The target is a DRBM domain-containing protein from flowering plants (Mesangiospermae), represented by what may be a single domain: MQVVVEVPGAAARLEKEGGPAHERNFVCSVQVDTQTGTFVTIGESMSRVKDAENSAAHKMVELLLKL

The starting design is a helical minibinder of 78 residues: SIKKDYEEFEEKMEELVELAKGNEEYKPLGKQLETAFKKLKKKDLDPEIKEALIKILLKQLSDLIEDVKEKIKKKKKR

This is the structural model for those sequences.
Amino acid sequence: MQVVVEVPGAAARLEKEGGPAHERNFVCSVQVDTQTGTFVTIGESMSRVKDAENSAAHKMVELLLKL
Amino acid sequence: SIKKDYEEFEEKMEELVELAKGNEEYKPLGKQLETAFKKLKKKDLDPEIKEALIKILLKQLSDLIEDVKEKIKKKKKR
């Protein structure tokens, strides 16, 4: 199930996780569905899931503002 | 409604500004979000896209506010 724009606070999907316990890395994606199309961005690897989510979200903001 | 979401963003941004007065490291992130918000309001975008954008920005701003609050809480426990 992919994240929908109308779901507050649940904008991301965890795509990748790894690394040793003291050096975790996470990659998230964000998806926005509209009546005319679907947009997906993938963020940078980050040490916290929340940061990975917001990295992907930032890329989505940049993408949508260029439309 | 999108106007309600815009108002919520503005209220939360005011909260962040107050919290960041003693936590300068968060001011650039707040400015980045404010800049995106202003662009969102100016651009001629599909209404569905504007609705998605403001909800994403609200989530990012809420997460930033919580990070600042955690920083302040940790300073008090020193």

The site centres on a target helix that is polar at one end (Lys50, Asp51, Glu53, Asn54) and, around and beyond His58, largely hydrophobic (Ala57, Met60, Val61, Leu64, Leu65). Strand residues Val32 and Thr34 lie alongside, with Val7, Gln35, Arg48 and Leu67 in nearby loops. The binder meets this surface with its second and third helices and the loop between them. All structures and binding effects described here are computed, and none has been measured.

Each mutant is compared with the parent sequence, meaning the best design so far, and only one that ranks higher takes its place. Mutations always refer to the binder.

The first mutant combines I49Y and Q60V, both in helix 3, and ranks far lower than the starting design. In the parent, Ile49 nestles against the target's Phe39, Leu64 and Leu67, while Gln60 lies on target Ala57 and hydrogen-bonds to the backbone of Asn54. The mutant cannot be placed reliably on the target. Tyrosine may be too large for its niche, and valine cannot make the hydrogen bond, but either change could be responsible.

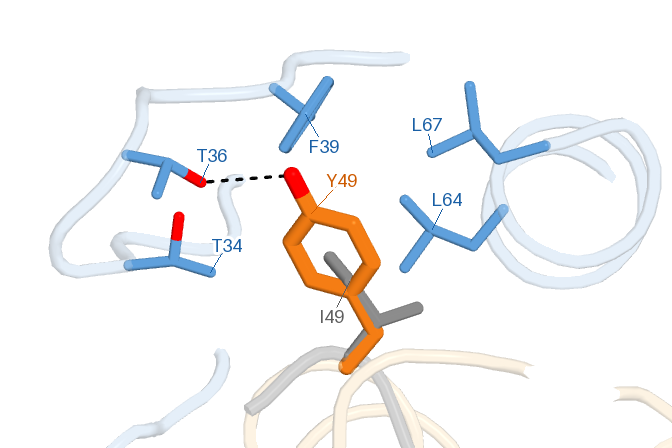
I49Y is shown near target Phe39, Leu64 and Leu67, with the old side chain gray, the new one orange and target residues blue. Each close-up shows one of several predicted models, with close polar atoms joined by dashes; the text counts only contacts that most of the models share.

With I56W and K59H, also in helix 3, predicted affinity decreases sharply. Binder Ile56 only grazes the target's Val32, Ala57, Met60, Val61 and Leu64, and Lys59 just reaches target Glu53. Such light contact might suggest room to grow, yet no dependable binding arrangement emerges. The bulky indole of tryptophan is a plausible cause, though the histidine may contribute.

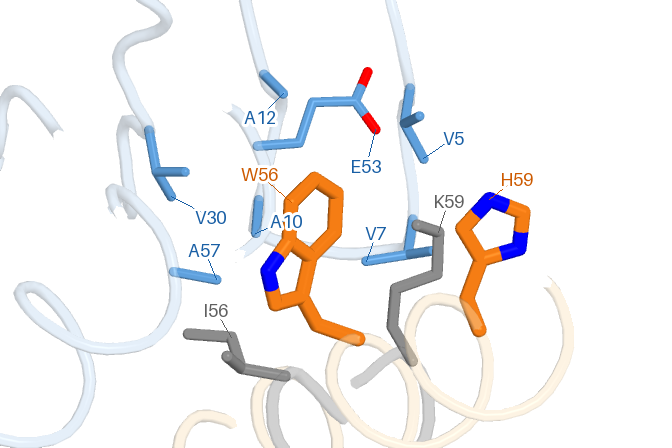
I56W and K59H are shown with target Val5, Val7, Glu53 and Ala57.

K39E, in helix 2, is predicted to be beneficial. The old lysine and the new glutamate both rest against the target's Leu65, so the contacts do not explain the gain. Reversing the charge might ease repulsion within this lysine-rich part of the binder, but that is conjecture. Glu39 enters the parent sequence.

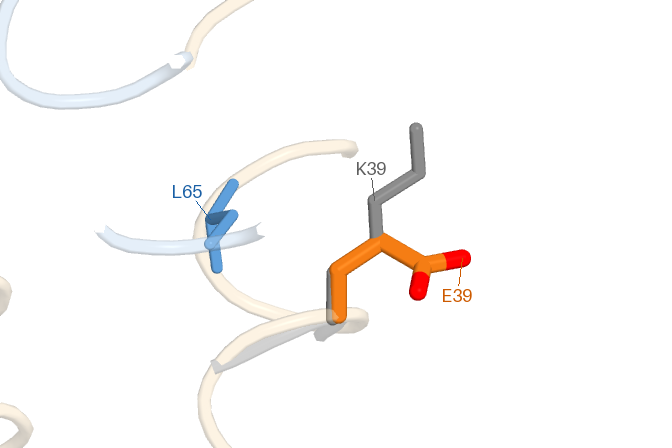
K39E is shown beside target Leu65.

Pairing A36F in helix 2 with A52G in helix 3 gives a much poorer predicted binder. Both alanines sit at the edge of contact, Ala36 near the target's Val61 and Leu65, and Ala52 near its Val7, Val32 and Leu64. The mutant's position on the target is uncertain. Phenylalanine could crowd the interface, while glycine removes a methyl group and tends to destabilize helices.

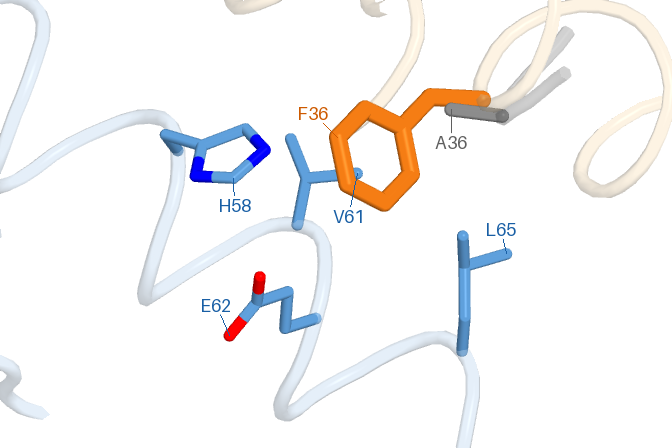
A36F is shown among target His58, Val61, Glu62 and Leu65.

The single mutation I56Y comes out far behind in the prediction. In the current parent, Ile56 fits against the target's Ala57, Met60 and Val61, and with tyrosine there the complex is no longer modelled convincingly. Here the loss belongs to one position. Together with the tryptophan mutant, it suggests that this stretch of target helix accommodates a compact aliphatic side chain but not a large ring.

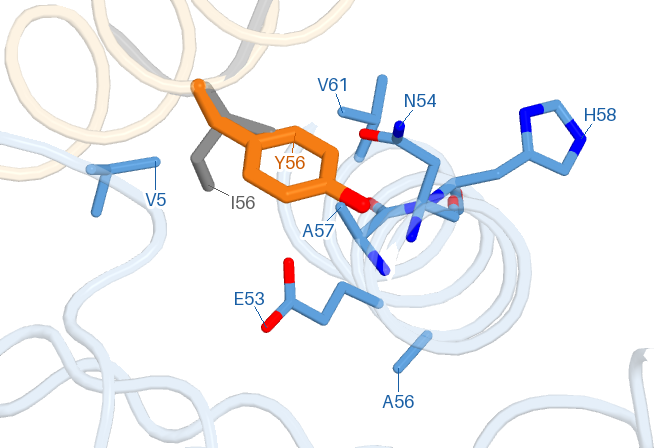
I56Y is laid onto the parent's pose, near target Glu53, Asn54, Ala57 and Val61.

E39I together with D67E is predicted to be strongly deleterious. Glu39 lies on the target's Leu65, while Asp67 in helix 3 forms salt bridges with target Arg48 and Lys50, close to the like-charged Asp51. No trustworthy complex results. Glutamate keeps the charge at position 67 but extends its reach, which might disturb that arrangement. Isoleucine also removes the charge introduced at position 39, and the two effects cannot be separated.

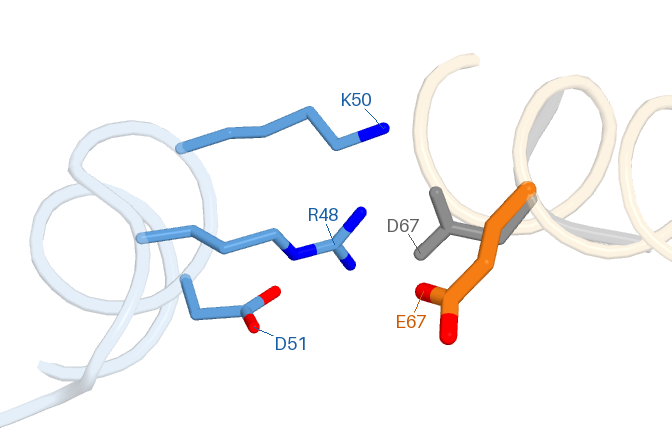
D67E is laid onto the parent's pose, with target Arg48, Lys50 and Asp51.

A mutant carrying A36K and D63N is predicted to be neutral. Where alanine made only marginal contact, Lys36 lies along the target's Val61 and Leu65 and hydrogen-bonds to His58. In helix 3, Asn63 preserves the aspartate's contact with target Lys50 and its hydrogen bond to Asn54. Position 36 can evidently hold a long, flexible side chain, but added contacts need not improve a design, and the parent is retained.

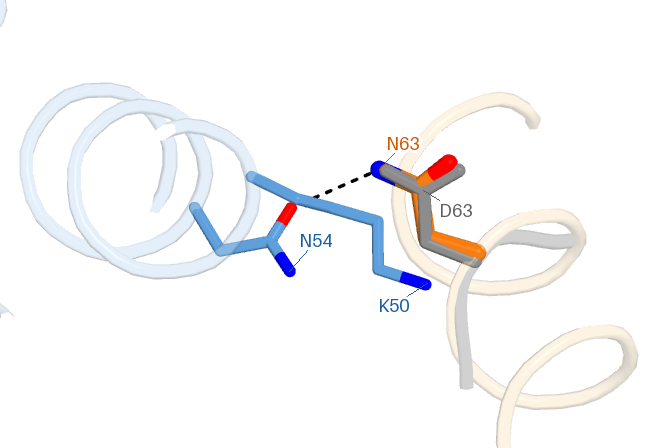
D63N is shown next to target Lys50 and Asn54.

Predicted affinity increases with A52I and L53I, neighbours in helix 3. Ile52 makes real contact with the target's Val32 and Leu64, which alanine only brushed, and Ile53 keeps the leucine's partners, target Val61, Leu64 and Leu65. Elsewhere, binder Leu40 and Leu45 gain contact with Leu65, and Gln60 shifts from target Ala57 to Asn54. Better filling of the hydrophobic patch is a likely explanation, although the credit belongs to the pair. Both mutations are carried forward.

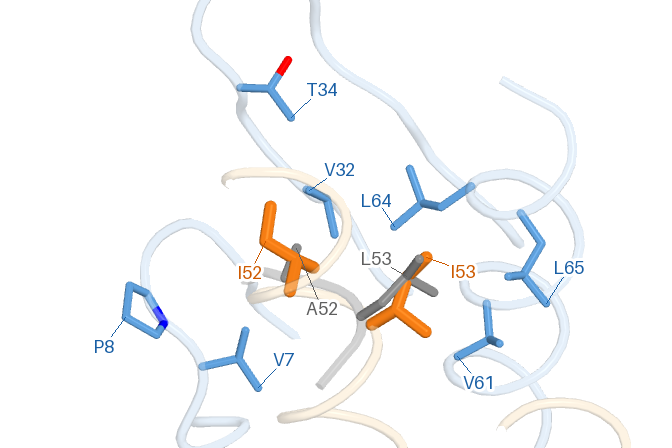
A52I and L53I are shown against target Val32, Val61, Leu64 and Leu65.

L33I and L40F, both in helix 2, leave the ranking about where it was. Isoleucine at position 33 skims the target's His58 just as leucine did. Phe40 has less contact with target Leu65 than Leu40 had, and binder Leu45 loses its contact with that residue. The larger side chain brings no tighter fit, and neither mutation is kept.

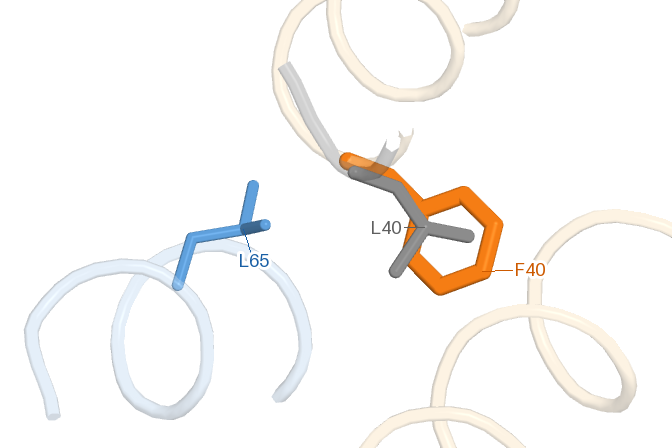
L40F is shown beside target Leu65.

The combination of K43R in the loop and L57N in helix 3 ranks much lower. Arg43 retains the lysine's hydrogen bond to the backbone of target Leu65, but Asn57 hardly reaches target Val61, which Leu57 covered. Binder Gln32 also loses its packing with the target's His58, and Gln60 loses its packing with Asn54 and its hydrogen bond to His58. Placing a polar amide where leucine met a hydrophobic surface is the likelier culprit, though it is not tested alone.

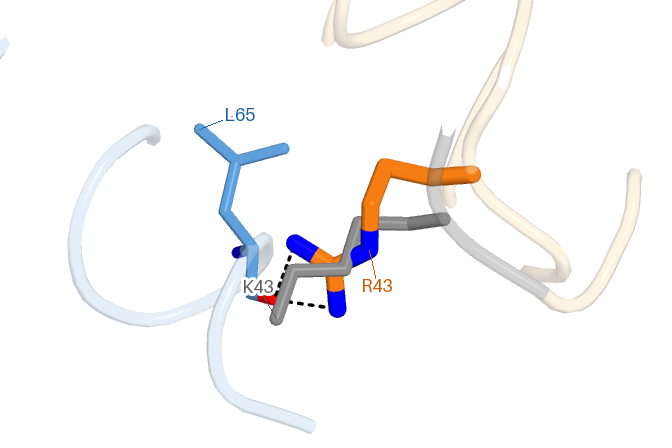
K43R is shown next to target Leu65.

E48D, early in helix 3, makes no appreciable difference in the prediction. Glu48 leans on the target's Thr34 and hydrogen-bonds to the backbone of Gln35. The shorter aspartate gives up the Thr34 contact but still hydrogen-bonds to Gln35. This edge of the site seems to accept either acid, and Glu48 stays.

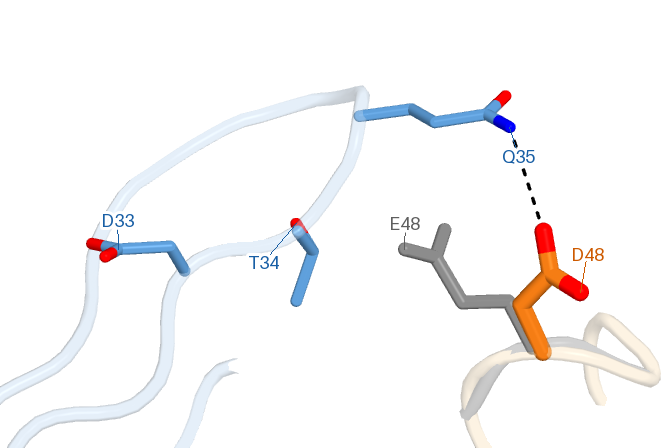
E48D is shown with target Asp33, Thr34 and Gln35.

With K55Y and D63S in helix 3, predicted affinity is essentially unchanged. Tyr55 takes over the lysine's contact with the target's Val7. Ser63 still hydrogen-bonds to target Asn54 and makes a backbone hydrogen bond with Lys50, while binder Ile53 loses contact with target Val61 and Gln60 no longer nestles against Asn54. As with asparagine earlier, position 63 appears to manage without a negative charge. The parent sequence stands.

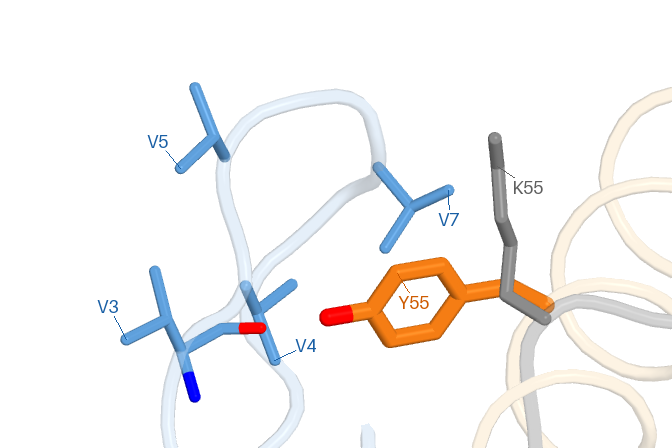
K55Y is shown near target Val3, Val4, Val5 and Val7.

I52A and K59A together yield a poorer predicted binder. Returning to alanine at position 52 leaves only faint contact with the target's Val32 and Leu64, and Ala59 loses the lysine's contact with target Val5. Binder Leu40, Ile53 and Gln60 also lose packing against target Leu65, Val61 and Asn54, respectively. The result fits the idea that Ile52 fills useful space, although trimming Lys59 may share the blame.

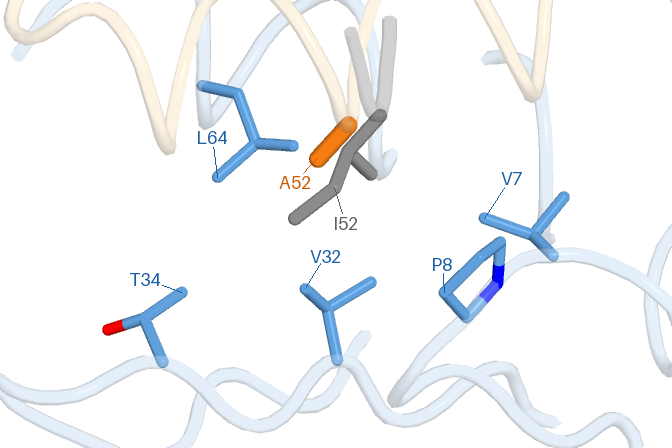
I52A is shown with target Val7, Val32, Thr34 and Leu64.

E15I in helix 1, combined with Q60I, comes out ahead in the prediction. Position 15 has no lasting contact with the target in either form. Gln60 had hydrogen-bonded to the target's His58 and the backbone of Asn54, and Ile60 trades those bonds for a nonpolar fit against Asn54, Ala57 and His58. Binder Leu33 now meets His58 and Lys59 forms a salt bridge with target Glu53, while Ile52 loses contact with Leu64.

The contacts point to Ile60 as the source of the gain, but an indirect effect of Ile15 cannot be excluded. They also hint that Tyr49, more than the isoleucine-like Val60, troubled the first mutant. Both new isoleucines join the parent sequence.

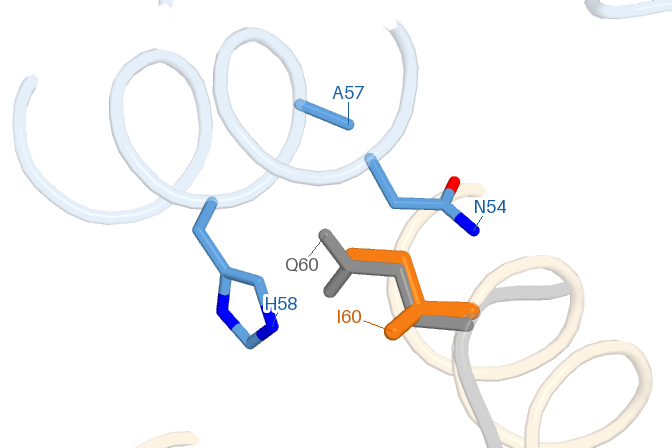
Q60I is shown against target Asn54, Ala57 and His58.

Q32P and L40A in helix 2 rank about level with the parent. Proline abandons the glutamine's packing and hydrogen bond with the target's His58. Ala40 scarcely reaches target Leu65, and binder Leu45 loses contact with Leu65 and Leu67. That these losses, and a proline in a helix, cost so little suggests that these helix 2 contacts are secondary. Neither mutation is adopted.

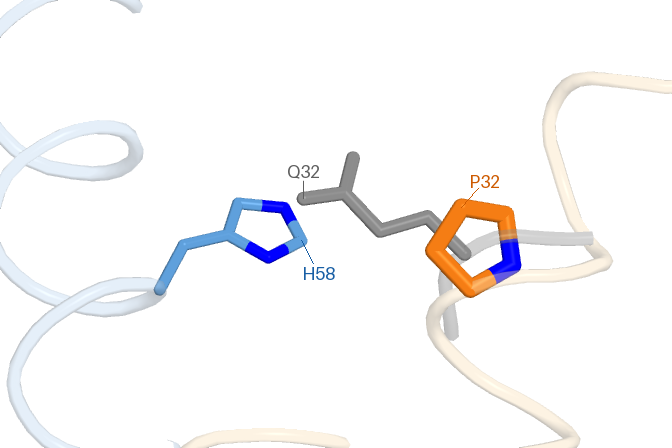
Q32P is shown beside target His58.

Introducing L57F and D63W into helix 3 makes predicted affinity fall steeply. In the parent, Leu57 covers the target's Val61, and Asp63 sits against target Lys50 while hydrogen-bonding to Asn54. The mutant has no well-defined placement. Either ring could be too bulky, and tryptophan is very unlike the small polar residues tolerated at position 63.

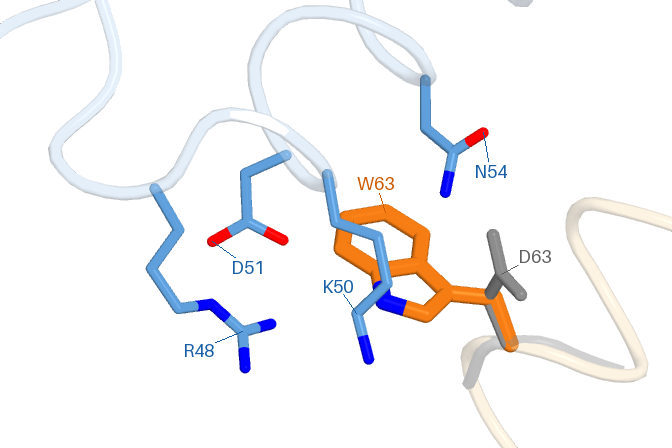
D63W is laid onto the parent's pose, with target Arg48, Lys50, Asp51 and Asn54.

I53D on its own is predicted to be highly deleterious. Ile53 sits among the target's Val61, Leu64 and Leu65, and with aspartate no credible complex is found. Both leucine and isoleucine fit here, so the probable cause is the cost of burying a charge among side chains that cannot pair with it.

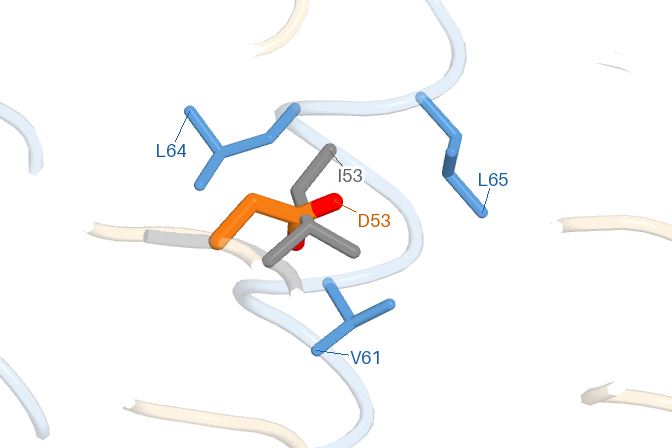
I53D is shown among target Val61, Leu64 and Leu65.

The best design overall carries E15I, K39E, A52I, L53I and Q60I. It ranks far higher than the starting design, and its interface is predicted with confidence: SIKKDYEEFEEKMEILVELAKGNEEYKPLGKQLETAFKELKKKDLDPEIKEIIIKILLKILSDLIEDVKEKIKKKKKR

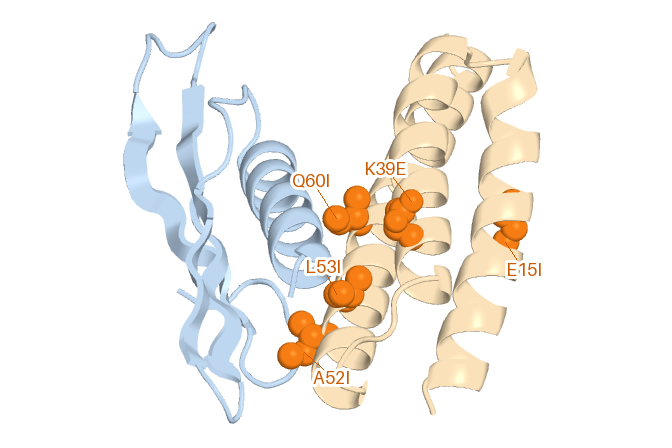
The final complex is shown with the target pale blue, the binder pale orange and the side chains that differ from the start as orange spheres.

Against this target, the predictions favor an aliphatic face on binder helix 3. Ile49 meets the target's Thr34, Leu64 and Leu67, and Ile52 reaches Val32. Ile53, Ile56 and Leu57 surround target Val61, with Ile53 also covering Leu64 and Leu65. Ile60 extends this face over target Asn54, Ala57 and His58.

Around that core, the favored design keeps polar partners: Glu48 for target Gln35, Lys59 for Glu53, a small hydrogen-bonding residue at position 63 for Asn54, and Asp67 for Arg48 and Lys50. Glutamate is preferred to lysine at binder position 39, while positions 32, 33, 36, 40 and 55 appear more forgiving.

The clearest things to avoid are a large aromatic ring at position 56 and a buried charge at position 53. On the weaker evidence of paired mutations, the predictions also discourage aromatics at positions 36, 49, 57 and 63, a polar residue at 57, and shrinking position 52.